Antibody Fv variants against a Lachnospiraceae HPr protein

A loop aspartate, flanked by two more aspartates, marked the site on the target, an HPr family phosphocarrier protein from Lachnospiraceae. All three heavy-chain CDRs of the starting antibody Fv contacted it.

Target sequence: MYNKKTVIRLNTLDDVQEFVGAASKCDFDIDLKYRQILIDAKSLLGVIGIGTNNDFKVCYMGDDQAFDNVVDKFTVA

Starting Fv: VH: QVQLVQSGAEVKKPGASVKVSCKAFGYVFTYRRMHWVRQAPGQGLEWVGWIYLSGGLTNYAQKFQGRVTMTRDTSISTAYMELSRLRSDDTAVYYCARNTSSEFSLGIWGQGTMVTVSS VL: DIQMTQSPSSVSASVGDRVTIACRASESILWILNWYQQRPGKAPQLLIYAASILHSGVPSRFSGSGSGTDFTLTINSLQPEDFATYYCQQHFNGTFTFGGGTKLEIK

This is the structural model for those sequences.
């Protein structure tokens, strides 16, 4: 149903800023899941609040090659 | 100038179904999810669910599982909420609302559709 | 499910007063909380998101604070247009739950 789902890991605050920055340029919703928590991938506060060194599931329905490339950069599995 | 315009008021009998529409203007319809929120007269806001408009993924409040169906017609930028087996306590104003690009907050609301269920 | 409890259910106040409205979540929702204003006969309007960030166009007399389970909305120097019902709302786990509302009435 989401047409794109992958697991990413953001190890540093710079990684978080890069990921959130890329997500924020998209005109579509991007869901970031950690355990039972669902947050907006465009929210720097949301991602920092969960913390670095956590696996997040990135879920979205939209096409943006620049964002897809950033997701691939951080994909763990 | 993002705008949501809803269908007109409905009067239904118990046991019937109602289908409320919400037409979107001013953005790429399929790139957002649409929420439905209802409010019984004199009561608070109650979230019914959302639909991810691109692929039709839905998430319903547990209270409405089995009675609500959310759909969309992307060719006319319109979302729908259908509530079946209506009861008198389903009498409410039904709002559609779109999340903003920040924090999944509901920043854009339709004008509301009054649904009255009476014998 | 995460339950949201607002208090008080209603409050009477005068123009110029400072009013504080509380919202408590049944479990920690971090800062994943929004506030809405609804004037009689109108659709709700977003006031605050992420517990403390004012939505575009919202007057600075509104402020939000809190995290975890305890949140507050404060209105400094009440204006006539502020007499409305206020709702908190969480979306922590992808489901949305509103508080029961706080009706702010003119004294």
């Amino acid at each position: 149903m989401y047409n794109k789902k992958t697991v990413i890991r953001l190890n540093t605050l710079d990684d978080v800023q890069e990921f959130v920055g890329a997500a924020s340029k998209c005109d579509f919703d991007i869901d970031l899941k950690y355990r039972q928590i669902l947050i907006d991938a465009k929210s720097l506060l949301g991602v920092i609040g969960i913390g670095t060194n956590n696996d997040f599931k990135v879920c979205y329905m939209g096409d943006d090659q620049a964002f897809d490339n950033v997701v691939d950069k951080f994909t763990v599995a | 100038q993002v705008q949501l315009v809803q269908s007109g008021a409905e009067v239904k009998k118990p046991g019937a179904s109602v289908k409320v529409s919400c037409k979107a203007f001013g953005y790429v319809f399929t790139y957002r999810r649409m929420h439905w929120v209802r409010q019984a007269p004199g009561q608070g806001l109650e979230w019914v669910g959302w639909i991810y408009l691109s692929g039709g993924l839905t998430n319903y409040a547990q209270k409405f599982q089995g009675r609500v169906t959310m759909t969309r017609d992307t060719s006319i930028s319109t979302a729908y909420m259908e509530l079946s087996r209506l009861r008198s306590d389903d009498t409410a104003v039904y709002y559609c609302a779109r999340n903003t690009s920040s924090e999944f907050s509901l920043g854009i609301w339709g004008q509301g559709t009054m649904v009255t269920v009476s014998s | 499910d995460i339950q949201m409890t607002q208090s008080p259910s209603s409050v009477s106040a005068s123009v110029g007063d400072r009013v504080t409205i509380a919202c408590r979540a049944s479990e920690s929702i971090l800062w994943i909380l929004n506030w809405y204003q609804q004037r009689p006969g109108k659709a709700p309007q977003l006031l605050i998101y992420a517990a403390s960030i004012l939505h575009s166009g919202v007057p600075s007399r509104f402020s939000g604070s809190g995290s975890g389970t305890d949140f507050t909305l404060t209105i400094n120097s009440l204006q006539p247009e502020d007499f409305a019902t206020y709702y908190c709302q969480q979306h922590f786990n992808g489901t949305f739950t509103f508080g029961g509302g706080t009706k702010l009435e003119i004294k």

That aspartate was target D29. Numbering is sequential along each chain; antibody residues are labelled heavy or light, and all others belong to the target. The structures, and every verdict on whether binding rose, fell or held, were computed rather than measured. Each design was made from and compared with the baseline, the best sequence up to that point.

Design 1. Heavy R33→N replaced a CDR-H1 arginine that formed salt bridges with target D29 and D31. With this substitution, predicted binding went down sharply. No reliable complex could be modelled, plausibly because the shorter, neutral asparagine could not pair with the carboxylates.

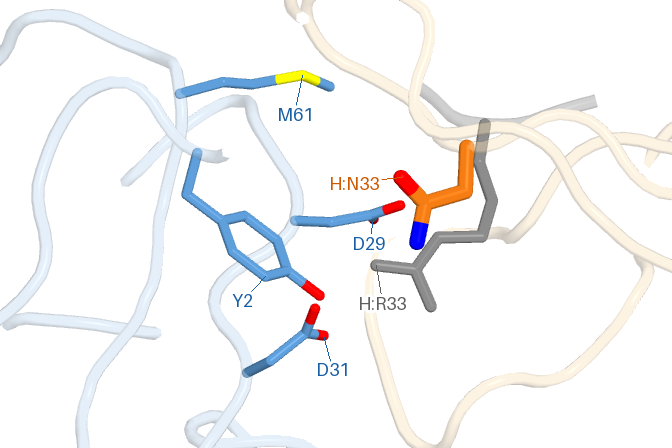
Heavy R33→N near target D29 and D31, with the old side chain gray, the new one orange and target residues blue. Dashes in these pictures mark polar contacts in a single prediction; the discussion ignores those that don't recur across predictions.

Design 2. Heavy Y31→R replaced a CDR-H1 tyrosine that lay against target D27 and F28 and shared a backbone hydrogen bond with D29. The computed verdict was a large improvement, and this became the baseline. The arginine formed a salt bridge with D27 and hydrogen bonds to the S24 and C26 backbones, while heavy R32 gained a salt bridge with target D40. A better charge match to this acidic surface probably outweighed the proximity of target K42.

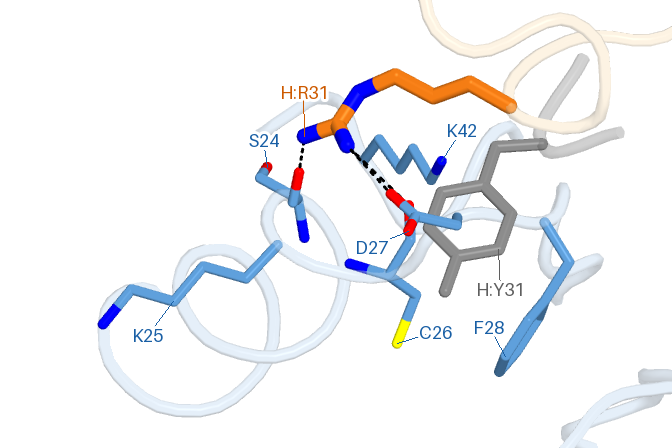
Heavy Y31→R near target S24, C26 and D27, with the old binder laid onto the new pose.

Design 3. Heavy E103→S shortened a CDR-H3 glutamate that hydrogen-bonded to target S43 and rested against L45. The resulting sequence was predicted to bind far more loosely. Serine only grazed D40 and S43, suggesting that it was too short to maintain the hydrogen bond.

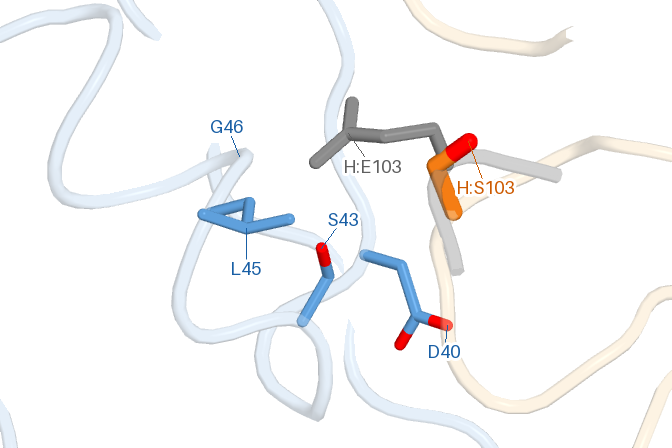
Heavy E103→S near target D40, S43 and L45.

Design 4. Heavy R31→G removed the side chain that engaged target D27 and the S24 and C26 backbones. Following this substitution, the Fv was expected to bind much more weakly. Its placement became uncertain; glycine offered none of those side-chain interactions and may also have loosened the loop.

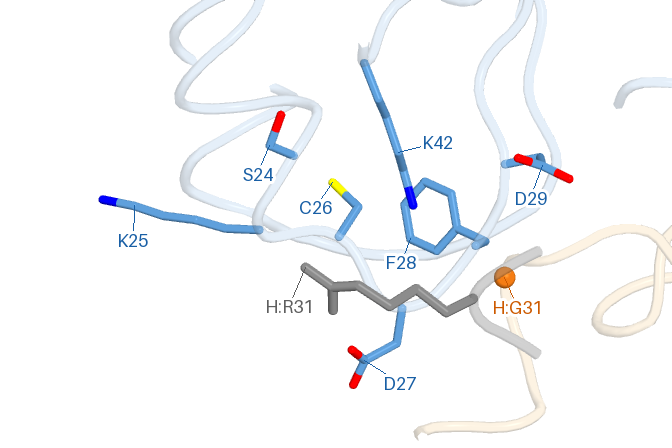
Heavy R31→G laid onto the earlier pose, near target S24, C26 and D27.

Design 5. Heavy Y52→R replaced a CDR-H2 tyrosine that contacted target Y2, D29 and M61. Modelled binding fell steeply. The arginine formed salt bridges with D29 and D31, but contact with M61 disappeared and heavy R32 lost its bridge to target D29. The added charge may have competed for carboxylates that were already paired.

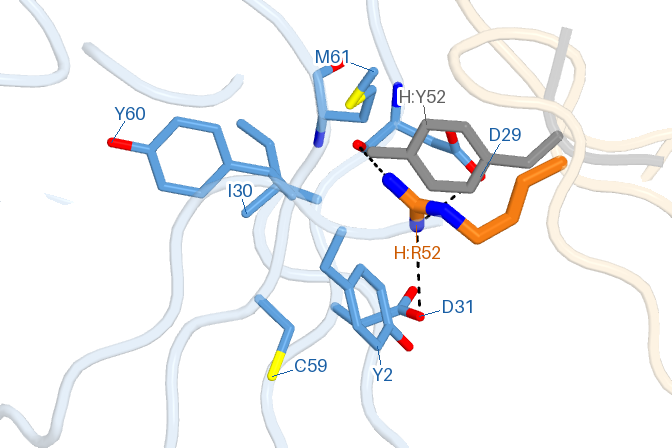
Heavy Y52→R near target Y2, D29, D31 and M61.

Design 6. Heavy R33→P replaced the arginine that paired with target D29 and D31 and also bonded to D29 through its backbone. Binding was computed to be greatly weakened relative to the baseline. No dependable pose emerged, probably because proline supplied neither a positive charge nor a backbone amide hydrogen.

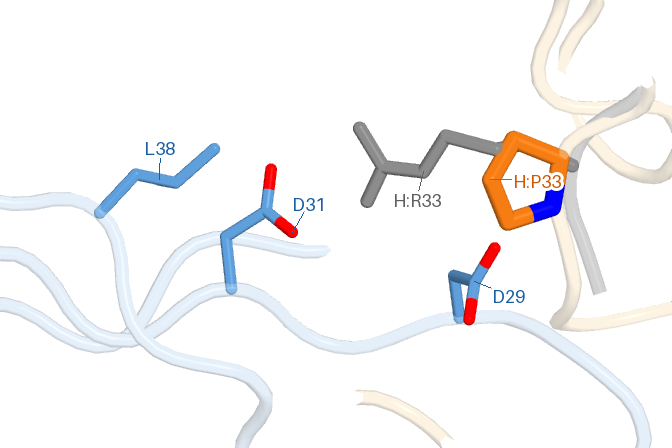
Heavy R33→P laid onto the earlier pose, near target D29 and D31.

Design 7. Heavy T30→V altered a CDR-H1 threonine that hydrogen-bonded to the backbone of target D27. The valine-containing sequence was predicted to bind much less tightly, and it could not be placed with confidence. Because valine resembles threonine in shape, the missing hydroxyl was the likely cause.

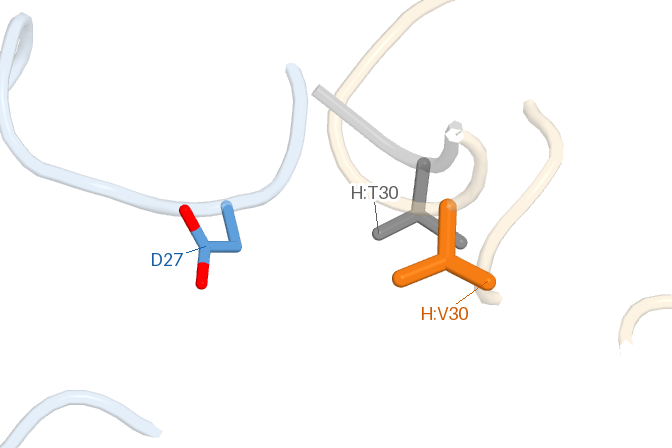
Heavy T30→V laid onto the earlier pose, near target D27.

Design 8. Light I32→F enlarged a CDR-L1 residue that scarcely reached target I37. Following this substitution, the Fv was predicted to bind more strongly and became the baseline. The ring settled against I37, while heavy L57 gained contact with target M1 and light W31 lost contact with target G46. The added packing may have helped, although the contacts did not establish a single cause.

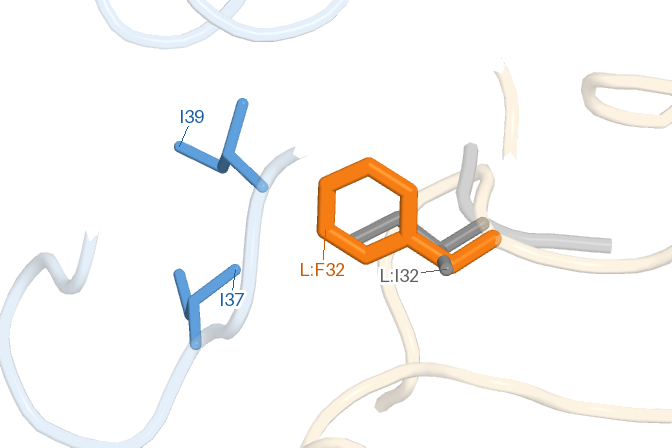
Light I32→F near target I37 and I39.

Design 9. Heavy Y52→I and heavy F104→P were made together. The tyrosine had contacted target Y2, D29 and M61, and the CDR-H3 phenylalanine had lain along L38, I39 and D40. Predicted binding went up, and both substitutions entered the baseline. Isoleucine retained only Y2 and proline only D40, so the contacts did not explain the gain. Proline may have stiffened its loop, but neither substitution was tested alone.

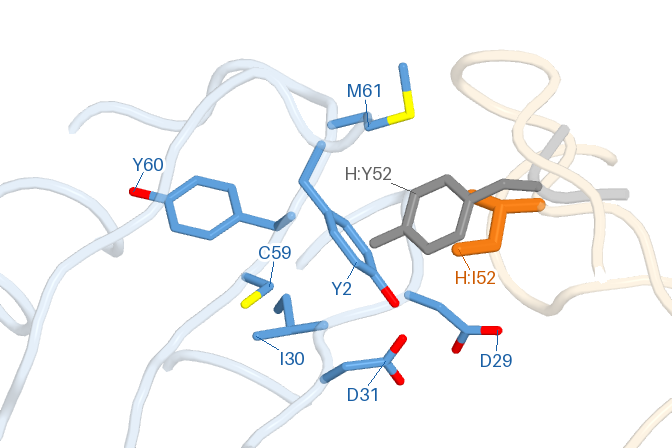
Heavy Y52→I near target Y2, D29 and M61.

Design 10. Light N93→D placed a charge at a CDR-L3 position that lightly brushed target Q36 and L38. Computed binding was essentially unchanged, and the baseline was kept. Aspartate remained equally peripheral, which probably explained the tolerance.

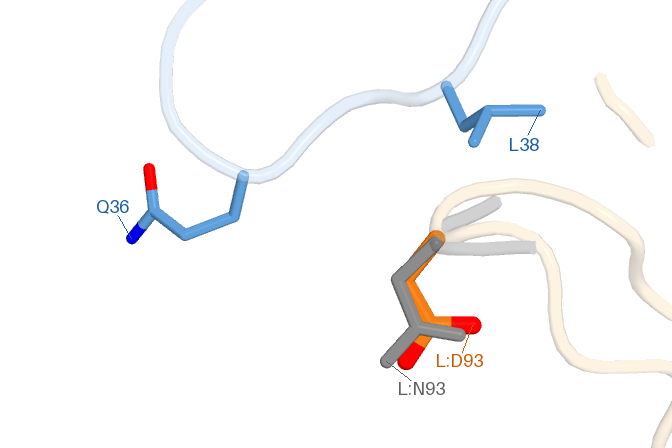
Light N93→D near target Q36 and L38.

Design 11. Light F32→L removed the ring resting on target I37. This sequence was predicted to bind about as tightly as the baseline, which kept phenylalanine. Leucine, like the earlier isoleucine, hardly reached I37, so close packing there appeared dispensable in this background.

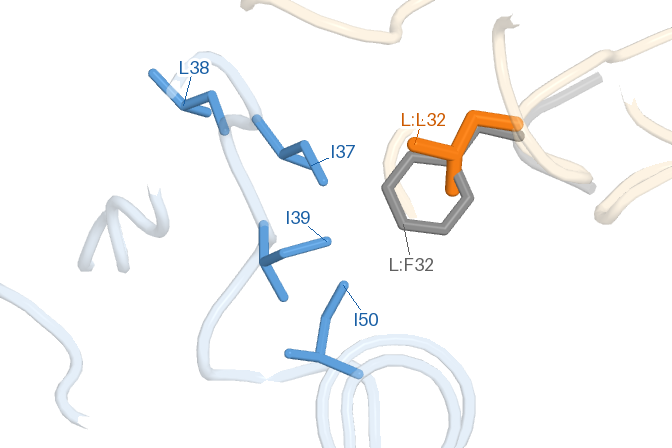
Light F32→L near target I37 and I39.

Design 12. Heavy E103→A removed the carboxylate hydrogen-bonded to target S43. Afterwards, the Fv was expected to bind far more weakly. Alanine made only marginal contact with D40 and S43, as serine had, suggesting that the position needed both length and a hydrogen-bond acceptor.

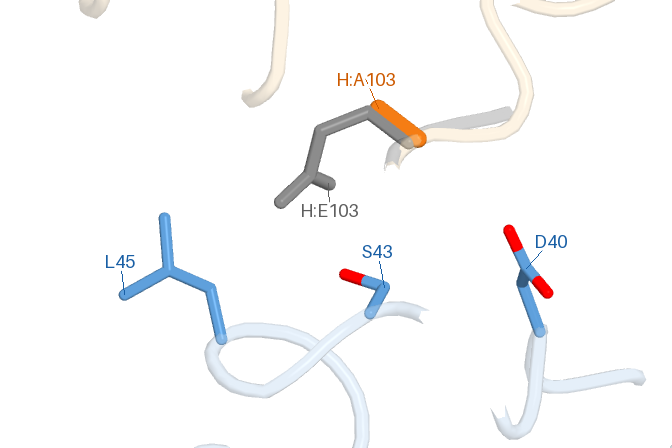
Heavy E103→A near target D40, S43 and L45.

Design 13. Heavy R32→Y replaced a CDR-H1 arginine that formed salt bridges with target D29 and D40 and lay against K42. Modelled binding went down. Tyrosine merely skimmed D29, and heavy P104 lost contact with target D40. The salt bridges were apparently worth more than any relief of repulsion from K42.

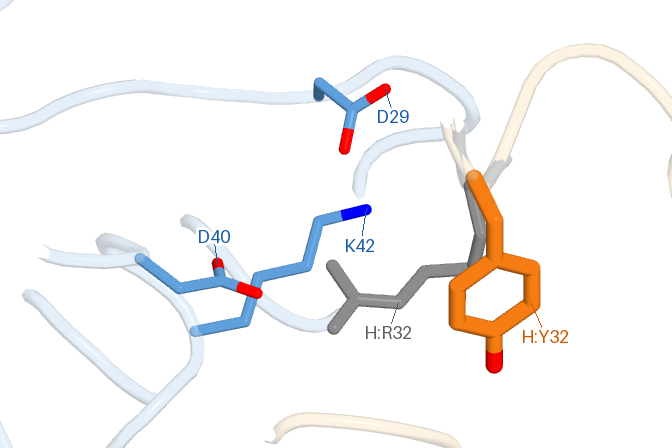
Heavy R32→Y near target D29, D40 and K42.

Design 14. Heavy R31→D reversed the charge of the residue that paired with target D27 and bonded to the S24 backbone. The computed verdict was a large weakening relative to the baseline. Aspartate made only backbone-mediated hydrogen bonds with D27 and K42, and heavy R32 lost its bridge to target D29. The acidic loop probably repelled another carboxylate.

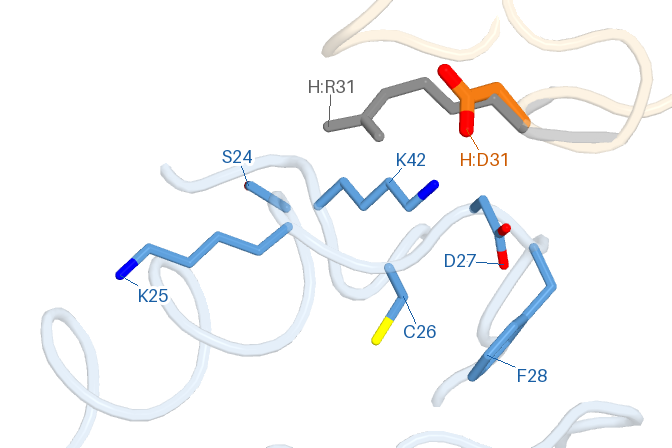
Heavy R31→D near target S24, D27 and K42.

Design 15. Heavy L57→I shifted the branch point of a CDR-H2 side chain lying against target Y2. The sequence was predicted to bind with similar tightness and was not carried forward. Isoleucine also reached M1 and M61, contacts that seemingly added little.

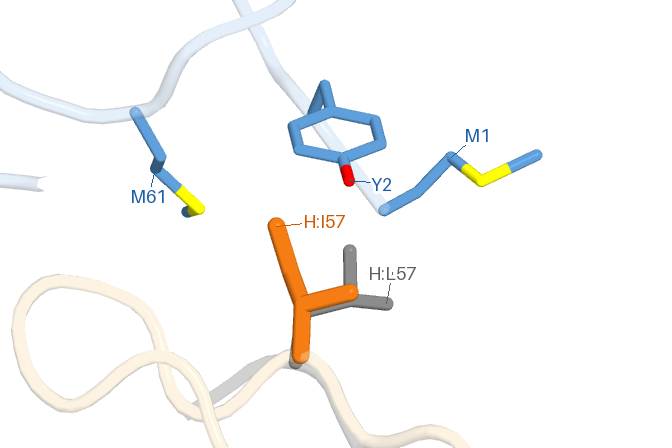
Heavy L57→I near target M1, Y2 and M61.

Design 16. Light N93→S shortened the asparagine at the fringe of target Q36 and L38. Following this substitution, the Fv was expected to bind about as strongly as before, and the baseline stood. Serine was similarly remote, consistent with a minor role for this side chain.

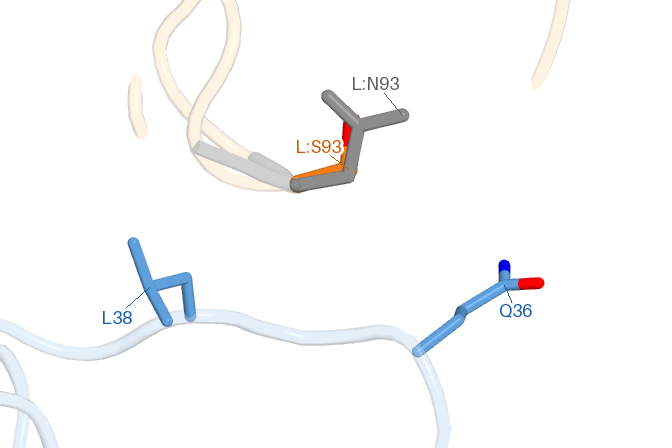
Light N93→S near target Q36 and L38.

Design 17. Heavy L57→V shortened the leucine against target Y2. Predicted binding stayed about level, and leucine was retained. Valine contacted M1, Y2 and M61, suggesting that several branched aliphatic residues served equally well.

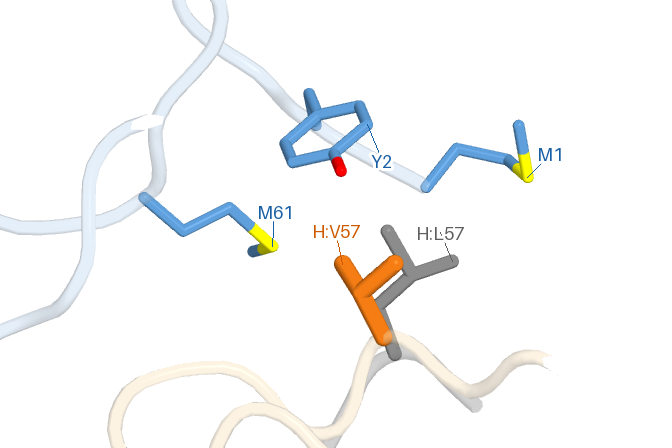
Heavy L57→V near target M1, Y2 and M61.

Design 9 was the best overall, carrying heavy Y31→R, heavy Y52→I, heavy F104→P and light I32→F. It was predicted to bind far better than the starting Fv, with a confidently modelled interface.

Final Fv: VH: QVQLVQSGAEVKKPGASVKVSCKAFGYVFTRRRMHWVRQAPGQGLEWVGWIILSGGLTNYAQKFQGRVTMTRDTSISTAYMELSRLRSDDTAVYYCARNTSSEPSLGIWGQGTMVTVSS VL: DIQMTQSPSSVSASVGDRVTIACRASESILWFLNWYQQRPGKAPQLLIYAASILHSGVPSRFSGSGSGTDFTLTINSLQPEDFATYYCQQHFNGTFTFGGGTKLEIK

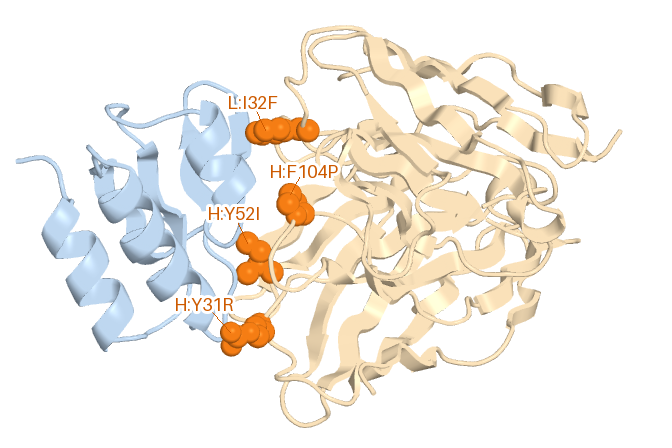
The final complex, with the target pale blue, the Fv pale orange and side chains differing from the start as orange spheres.

The predictions favored an interface carried by CDR-H1 arginines facing the target's aspartates: heavy R31 with D27, heavy R32 with D29 and D40, and heavy R33 with D29 and D31. They also favored the heavy T30 hydroxyl at the target D27 backbone and a long acceptor, heavy E103, reaching target S43. Nonpolar residues suited the surroundings: phenylalanine or leucine at light 32, a branched aliphatic residue at heavy 57, and heavy I52 together with heavy P104. Light 93 tolerated small polar alternatives. The predictions argued against replacing the CDR-H1 arginines, removing the heavy 30 hydroxyl, shortening heavy 103, or adding another arginine at heavy 52.